The target was an ESX-1 secretion-associated protein from Actinomycetes.

Target sequence: MSVVFQADPAELRRLAEVHAQAIDQIKSARADNERMTSEAQTLGPLYHQVKASVDDVAAKRDAALASEQDRHEKMRDALLQSATEFEQREAENRARVTISPSDT

Starting minibinder sequence: MSRAERARRTLARVVREAERRISEAAREKLAEVEDEEERREAEAAARFMLRIVGIVRSDAPNEPLGEEEFLVLARELYGLANVFVENLA

Every structure and binding effect described here was computed, and nothing was measured.

The first variant changed L to Y at position 80, on the binder's third helix, where leucine lay against the target's S53, V54 and V57. Predicted affinity decreased sharply, and the starting design remained the running best. The tyrosine could not be placed reliably, so its contacts were unknown. A large ring with a polar tip probably fitted poorly against a valine-rich surface that had suited leucine.

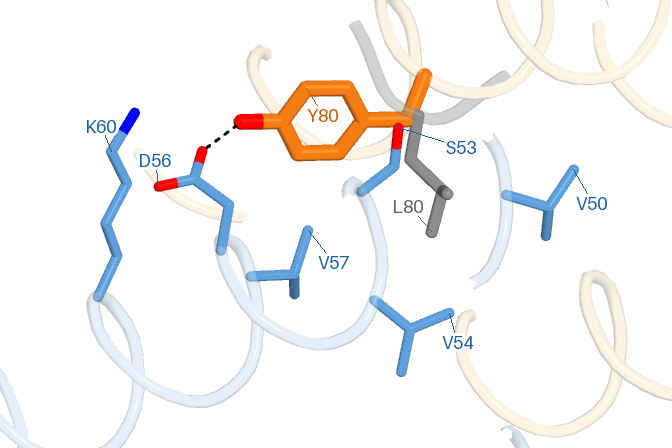
L to Y at binder position 80, with the old side chain in gray, the new one in orange, and target residues including S53, V54 and V57 in blue. These views use one predicted model apiece and draw its polar contacts as dashes; a bond that most other predictions lack is treated as absent in the text.

On the binder's second helix, F to K at position 48 replaced a ring that touched the target's M36, E39, A40, L43 and V54. The predicted effect was neutral, and the mutation was not kept. Lysine hydrogen-bonded to the side chain and backbone of target T42 and still reached L43. Binder M49, R51 and I52 gained contacts, although I55 lost target R61. The new interactions may have offset the missing ring.

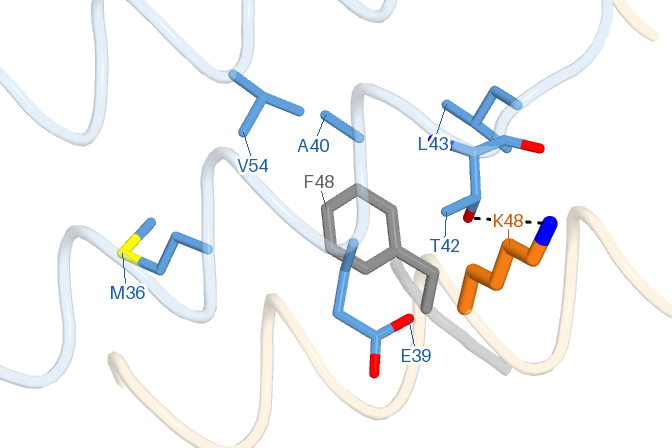
F to K at binder position 48, among target M36, E39, A40, T42, L43 and V54.

One helical turn along, I to M at position 52 altered a binder residue resting on target M36 and V54. The modelled interface deteriorated, so isoleucine stayed. Methionine reached the same partners, but binder N87 lost its hydrogen bond to the backbone of target L46, while some packing appeared elsewhere. That loss, or methionine's greater flexibility, might have mattered in this design; the local contacts gave no explanation.

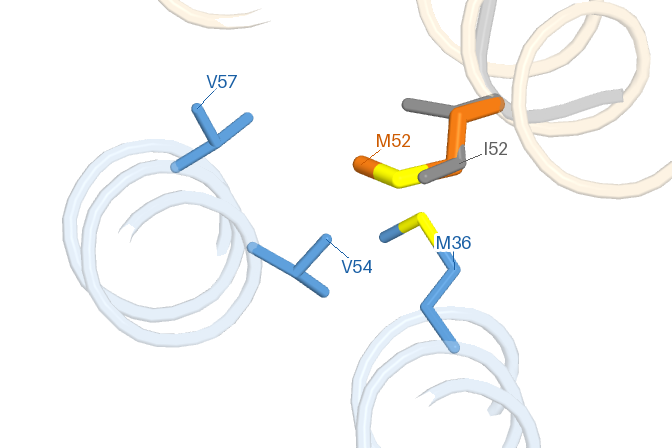
I to M at binder position 52, beside target M36, V54 and V57.

The mutation N to F at position 87, near the end of the third helix, replaced an asparagine that hydrogen-bonded to the backbone of target L46 and touched V50. Its predicted effect was strongly negative, and it was dropped. Phenylalanine met target L46, Y47 and V50 but could not supply the hydrogen bond. Extra nonpolar contact was apparently a poor trade for satisfying a backbone polar group.

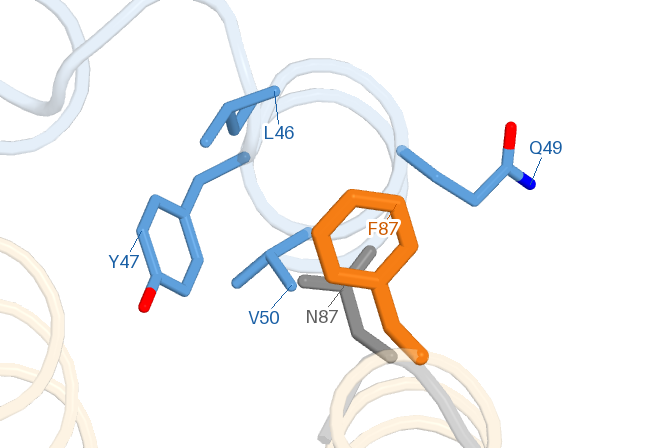
N to F at binder position 87, with target L46, Y47, Q49 and V50.

With F to Y at position 48, a hydroxyl was added to the binder ring that sat among target M36, E39, A40, L43 and V54. Predicted affinity decreased, leaving the running best as it was. Tyrosine kept those neighbours and hydrogen-bonded to the backbone of M36, while binder I55 lost target R61. Holding a hydroxyl there on a rigid ring may have cost more in fit and lost hydration than the bond returned.

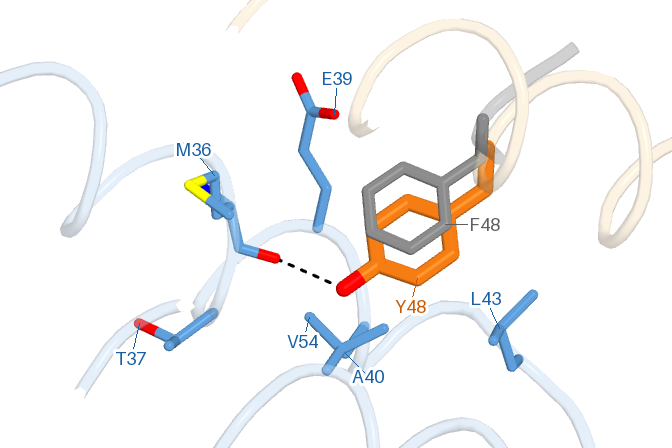
F to Y at binder position 48, near target M36, E39, A40, L43 and V54.

Another variant, F to S at position 48, swapped that same ring, lodged between target residues including M36, L43 and V54, for a small polar group. The modelled interface held about level, and phenylalanine was retained. Serine hydrogen-bonded to target E39 and T42. As with lysine, binder M49 now reached target V50, and binder R51 and I52 leaned on target E39. The ring thus seemed replaceable when polar bonds and neighbouring residues could compensate.

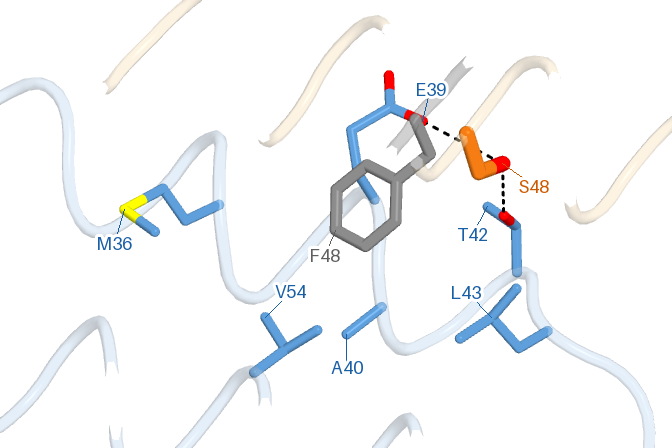
F to S at binder position 48, with target residues including M36, E39, T42 and L43.

In the loop between the binder's second and third helices, E to L at position 63 changed a residue with no consistent target partner. Predicted affinity increased, and this variant became the running best. Leucine settled against target Q25 and A29, and binder P64 reached target I26. Binder L65 shifted from target A64 to E68, while binder I55 and F84 lost contacts. The likely benefit was that a nonpolar side chain covered helix surface that the charged glutamate had left unused.

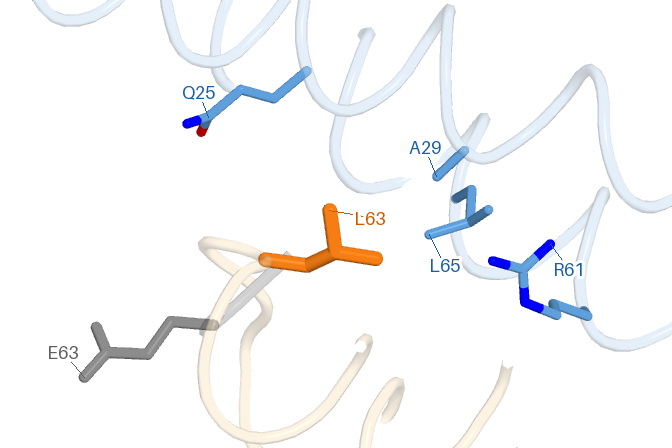
E to L at binder position 63, with target Q25, A29, R61 and L65.

With L63 carried forward, E to R at position 28 reversed a charge on the binder's first helix, where glutamate made no lasting contact with the target. Predicted affinity was essentially unchanged, and the mutation was left out. Arginine found no partner either, presumably because the site lay too far from the interface.

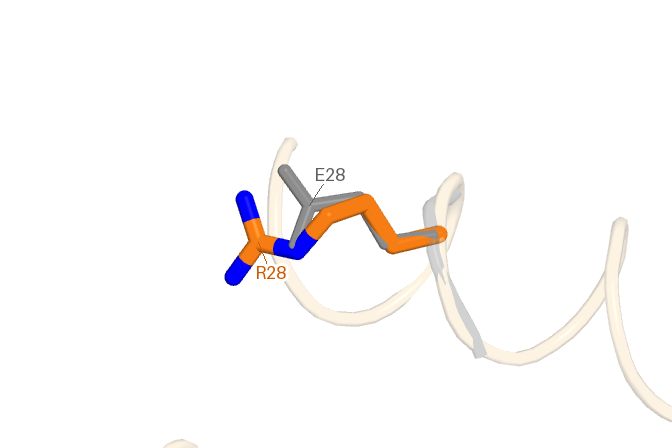
E to R at binder position 28, with no target residue near enough to be drawn.

The mutation E to D at position 76 shortened a third-helix side chain that lay along target V57 and K60, formed a salt bridge with K60 and sat near the similarly charged D56. The modelled interface deteriorated badly, and glutamate stayed. Aspartate preserved the salt bridge but no longer reached V57, and binder I52 and L65 also lost contacts. Charge alone was evidently insufficient; glutamate's extra methylene probably supplied useful packing.

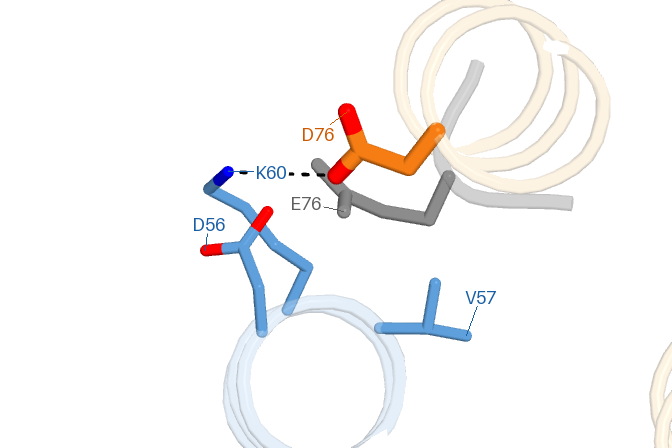
E to D at binder position 76, facing target D56, V57 and K60.

Next, I to M at position 52 was tried in the design carrying L63, where isoleucine still touched target M36 and V54. This time the predicted effect was negligible, and the running best stood. Methionine kept M36 but lost V54, and binder N87 retained its hydrogen bond. That surviving bond could explain the milder result, suggesting that the cost of a mutation depended on the design around it.

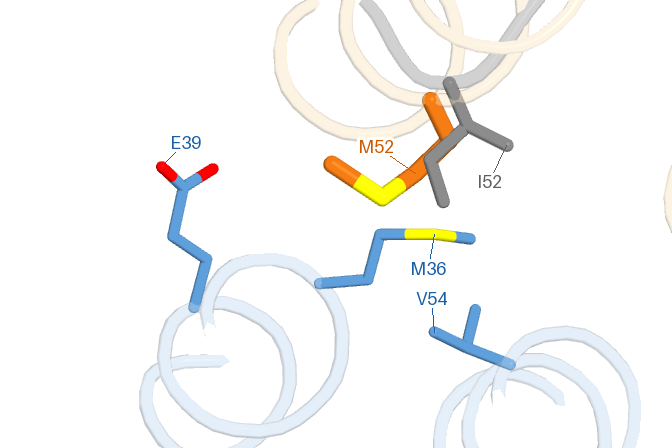
I to M at binder position 52, alongside target M36, E39 and V54.

Back in the binder's loop, L to A at position 65 trimmed a leucine that contacted the target's own L65 and its E68. The predicted effect was negative, so leucine was kept. Alanine only grazed E68, and binder L63 lost target A29. The larger side chain probably both covered nonpolar surface and helped hold the rest of the loop in place.

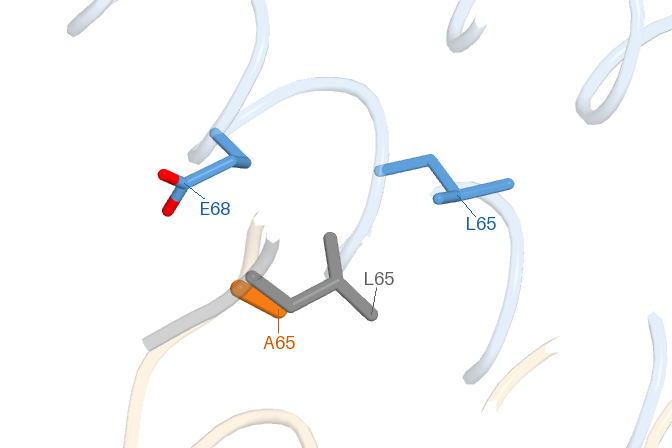
L to A at binder position 65, opposite the target's L65 and E68.

The variant with E to F at position 76 put an aromatic ring where glutamate had touched target V57 and paired with K60. A large decrease in predicted affinity followed, and the variant was set aside. Phenylalanine lay against target D56 and K60, with neither the salt bridge nor the V57 contact. The rigid ring seemed to miss the nonpolar patch and cover charged groups instead.

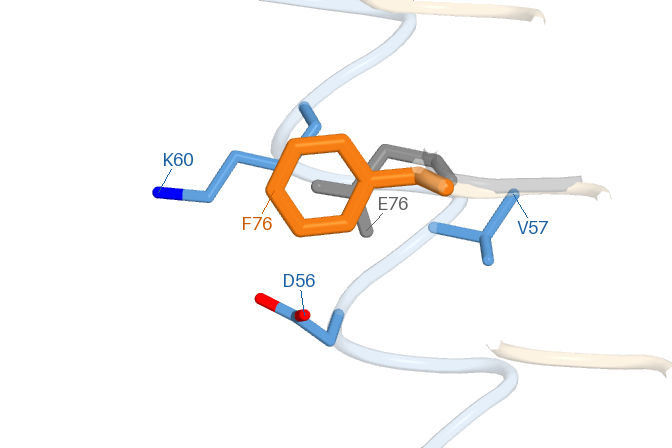
E to F at binder position 76, with target D56, V57 and K60.

With E to Q at position 76, the binder residue that spanned target V57 and K60 lost its charge but kept roughly its shape. Predicted affinity hardly moved, and glutamate remained in the running best. Glutamine touched both residues without a salt bridge. Reach and shape therefore appeared more important than charge, perhaps partly because the lost attraction to K60 was balanced by relief from repulsion by target D56.

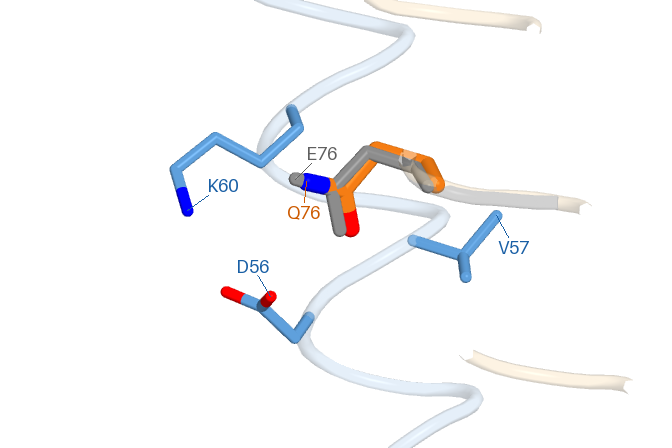
E to Q at binder position 76, next to target D56, V57 and K60.

A charge reversal, E to R at position 76, again replaced the glutamate that lay on target V57, paired with K60 and approached D56. The modelled interface deteriorated, and the mutation was not adopted. Arginine formed a salt bridge with D56 but brought its positive charge close to K60 and lost V57. Since attraction and repulsion had merely changed partners, the missing valine contact was the likelier cause.

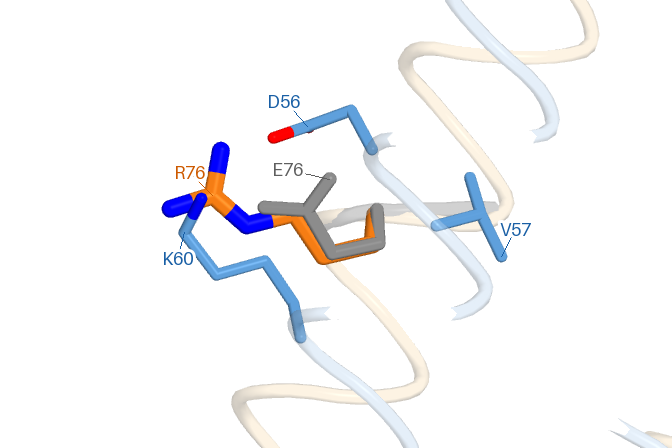
E to R at binder position 76, shown with target D56, V57 and K60.

On the second helix, R to H at position 51 exchanged a binder arginine that formed a salt bridge with target E39. There was no appreciable predicted effect, so arginine stayed. Histidine only brushed E39, and binder I52 lost target V54, while the backbone of binder G66 gained a hydrogen bond to target E68. Either the salt bridge contributed little, as is common where water can compete, or the new bond made up for it.

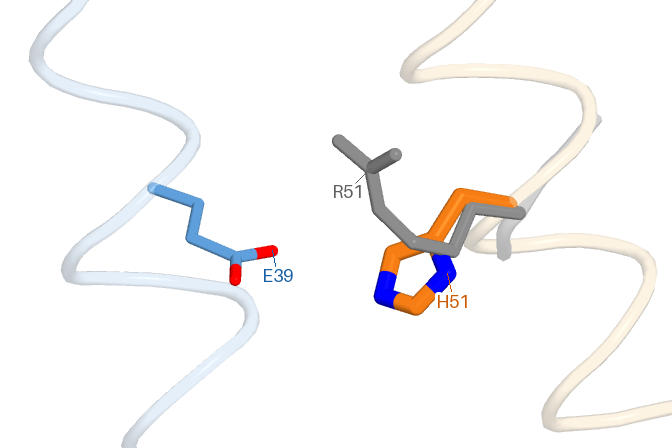
R to H at binder position 51, beside target E39.

The mutation P to E at position 61 fell near the end of the binder's second helix, where proline had no stable contact with the target. The modelled interface improved, making this variant, with both E61 and L63, the running best. Glutamate had no regular partner either, but binder L63 reached target L65, binder V72 met target A64, and the backbone of binder G66 hydrogen-bonded to target E68. Binder P64 lost target I26. The benefit was probably indirect: proline restricts the backbone and lacks an amide hydrogen, so replacing it may have let the helix end and adjoining loop settle more favorably.

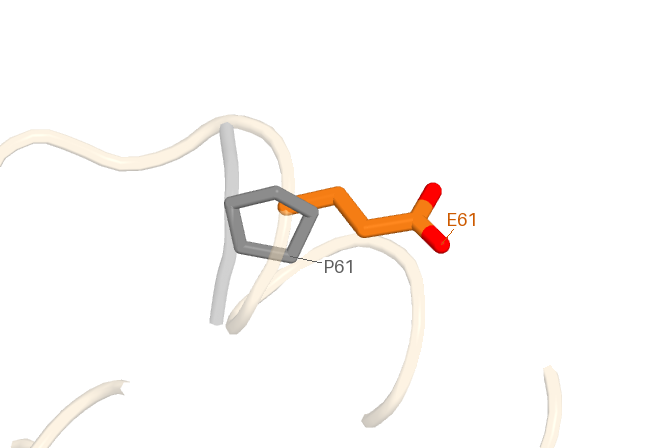
P to E at binder position 61, with no target residue close enough to appear.

In that new background, R to K at position 51 altered the binder's salt-bridge partner for target E39. Predicted affinity stayed about the same, and the running best was unchanged. Lysine made the same salt bridge. Together with the histidine result, this suggested that nothing here depended on arginine's particular shape.

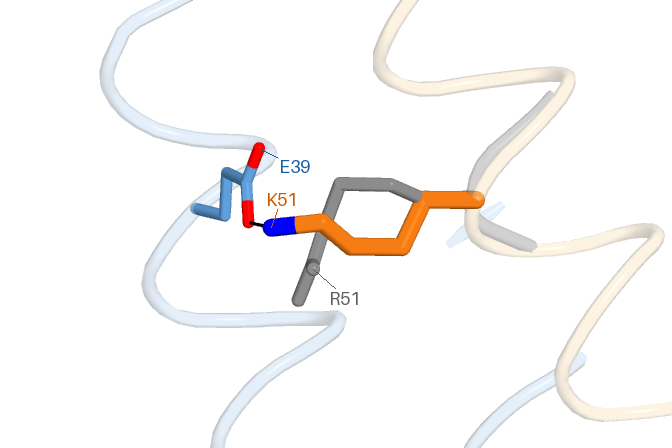
R to K at binder position 51, with target E39.

On the third helix, V to A at position 83 shrank a binder side chain that touched target Q49, V50 and S53. The modelled interface neither improved nor deteriorated noticeably, and valine was retained. Alanine made only glancing contact with V50 and S53, so the valine's packing had apparently contributed little.

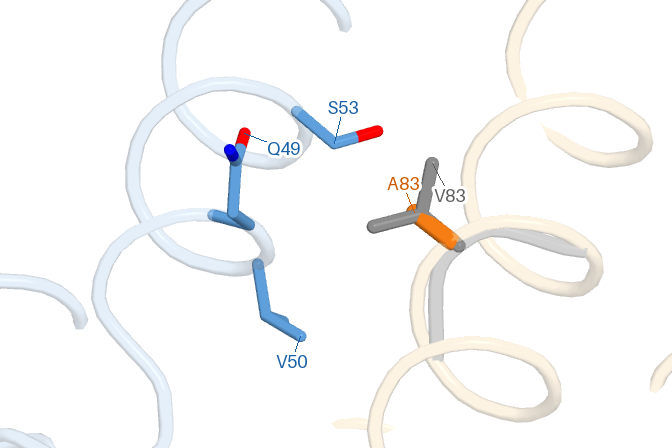
V to A at binder position 83, near target Q49, V50 and S53.

The mutation E to R at position 76 was then repeated in the design carrying E61 and L63, where binder E76 still touched target V57 and paired with K60. The predicted effect was roughly neutral, and glutamate stayed. Arginine again paired with target D56 and sat near K60, but now it also kept contact with V57. Across this position, the substitutions that held V57 were tolerated and those that lost it decreased predicted affinity, which pointed to that packing as the main requirement.

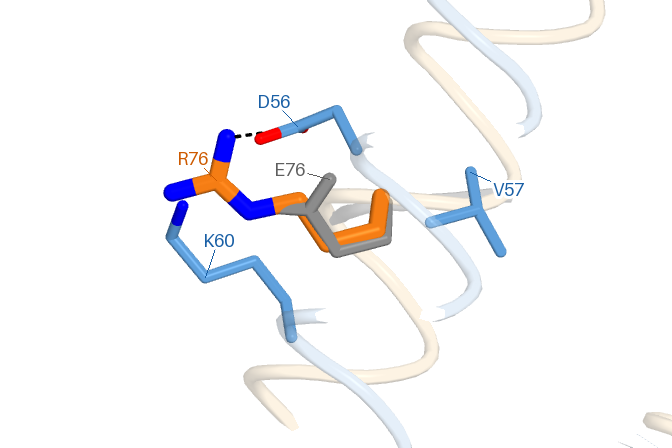
E to R at binder position 76, among target D56, V57 and K60.

The best design overall combined E to L at position 63 with P to E at position 61. Its predicted affinity was far higher than that of the starting design, and its interface was modelled with confidence.

Final sequence: MSRAERARRTLARVVREAERRISEAAREKLAEVEDEEERREAEAAARFMLRIVGIVRSDAENLPLGEEEFLVLARELYGLANVFVENLA

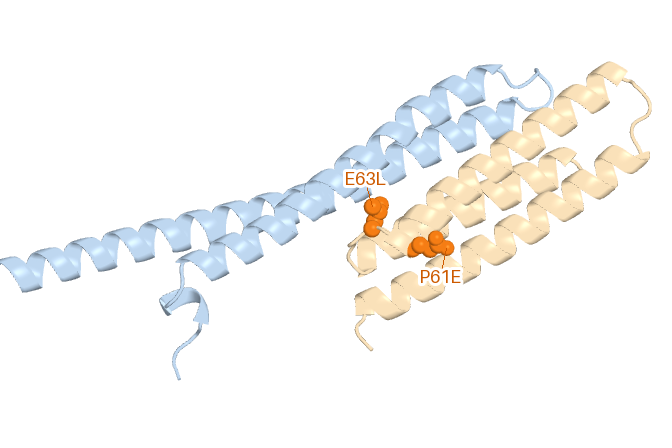
The whole final complex, with the target in pale blue, the binder in pale orange, and the changed side chains, binder E61 and L63, as orange spheres.

Taken together, the predictions favored a binder that laid its second and third helices against the target and engaged the loop between them. In the loop, they favored leucine at position 63 against target Q25, A29 and L65, and leucine over alanine at position 65 against target L65 and E68. Just before the loop, position 61 fared better with glutamate than with proline. On the third helix, the preferred residues were an aliphatic leucine at position 80 against target V54 and V57, an asparagine at position 87 to hydrogen-bond to the backbone of target L46, and a long, flexible side chain at position 76, such as glutamate or glutamine, that reached target V57.

The second helix was more permissive in the predictions. Binder position 48 accepted phenylalanine, lysine or serine, position 51 accepted arginine, lysine or histidine, and isoleucine was the safer choice at position 52. Position 83 on the third helix also tolerated alanine. The changes to avoid were aromatic rings at binder positions 76, 80 and 87, tyrosine at position 48, and side chains at positions 65 and 76 too short to reach their nonpolar partners on the target.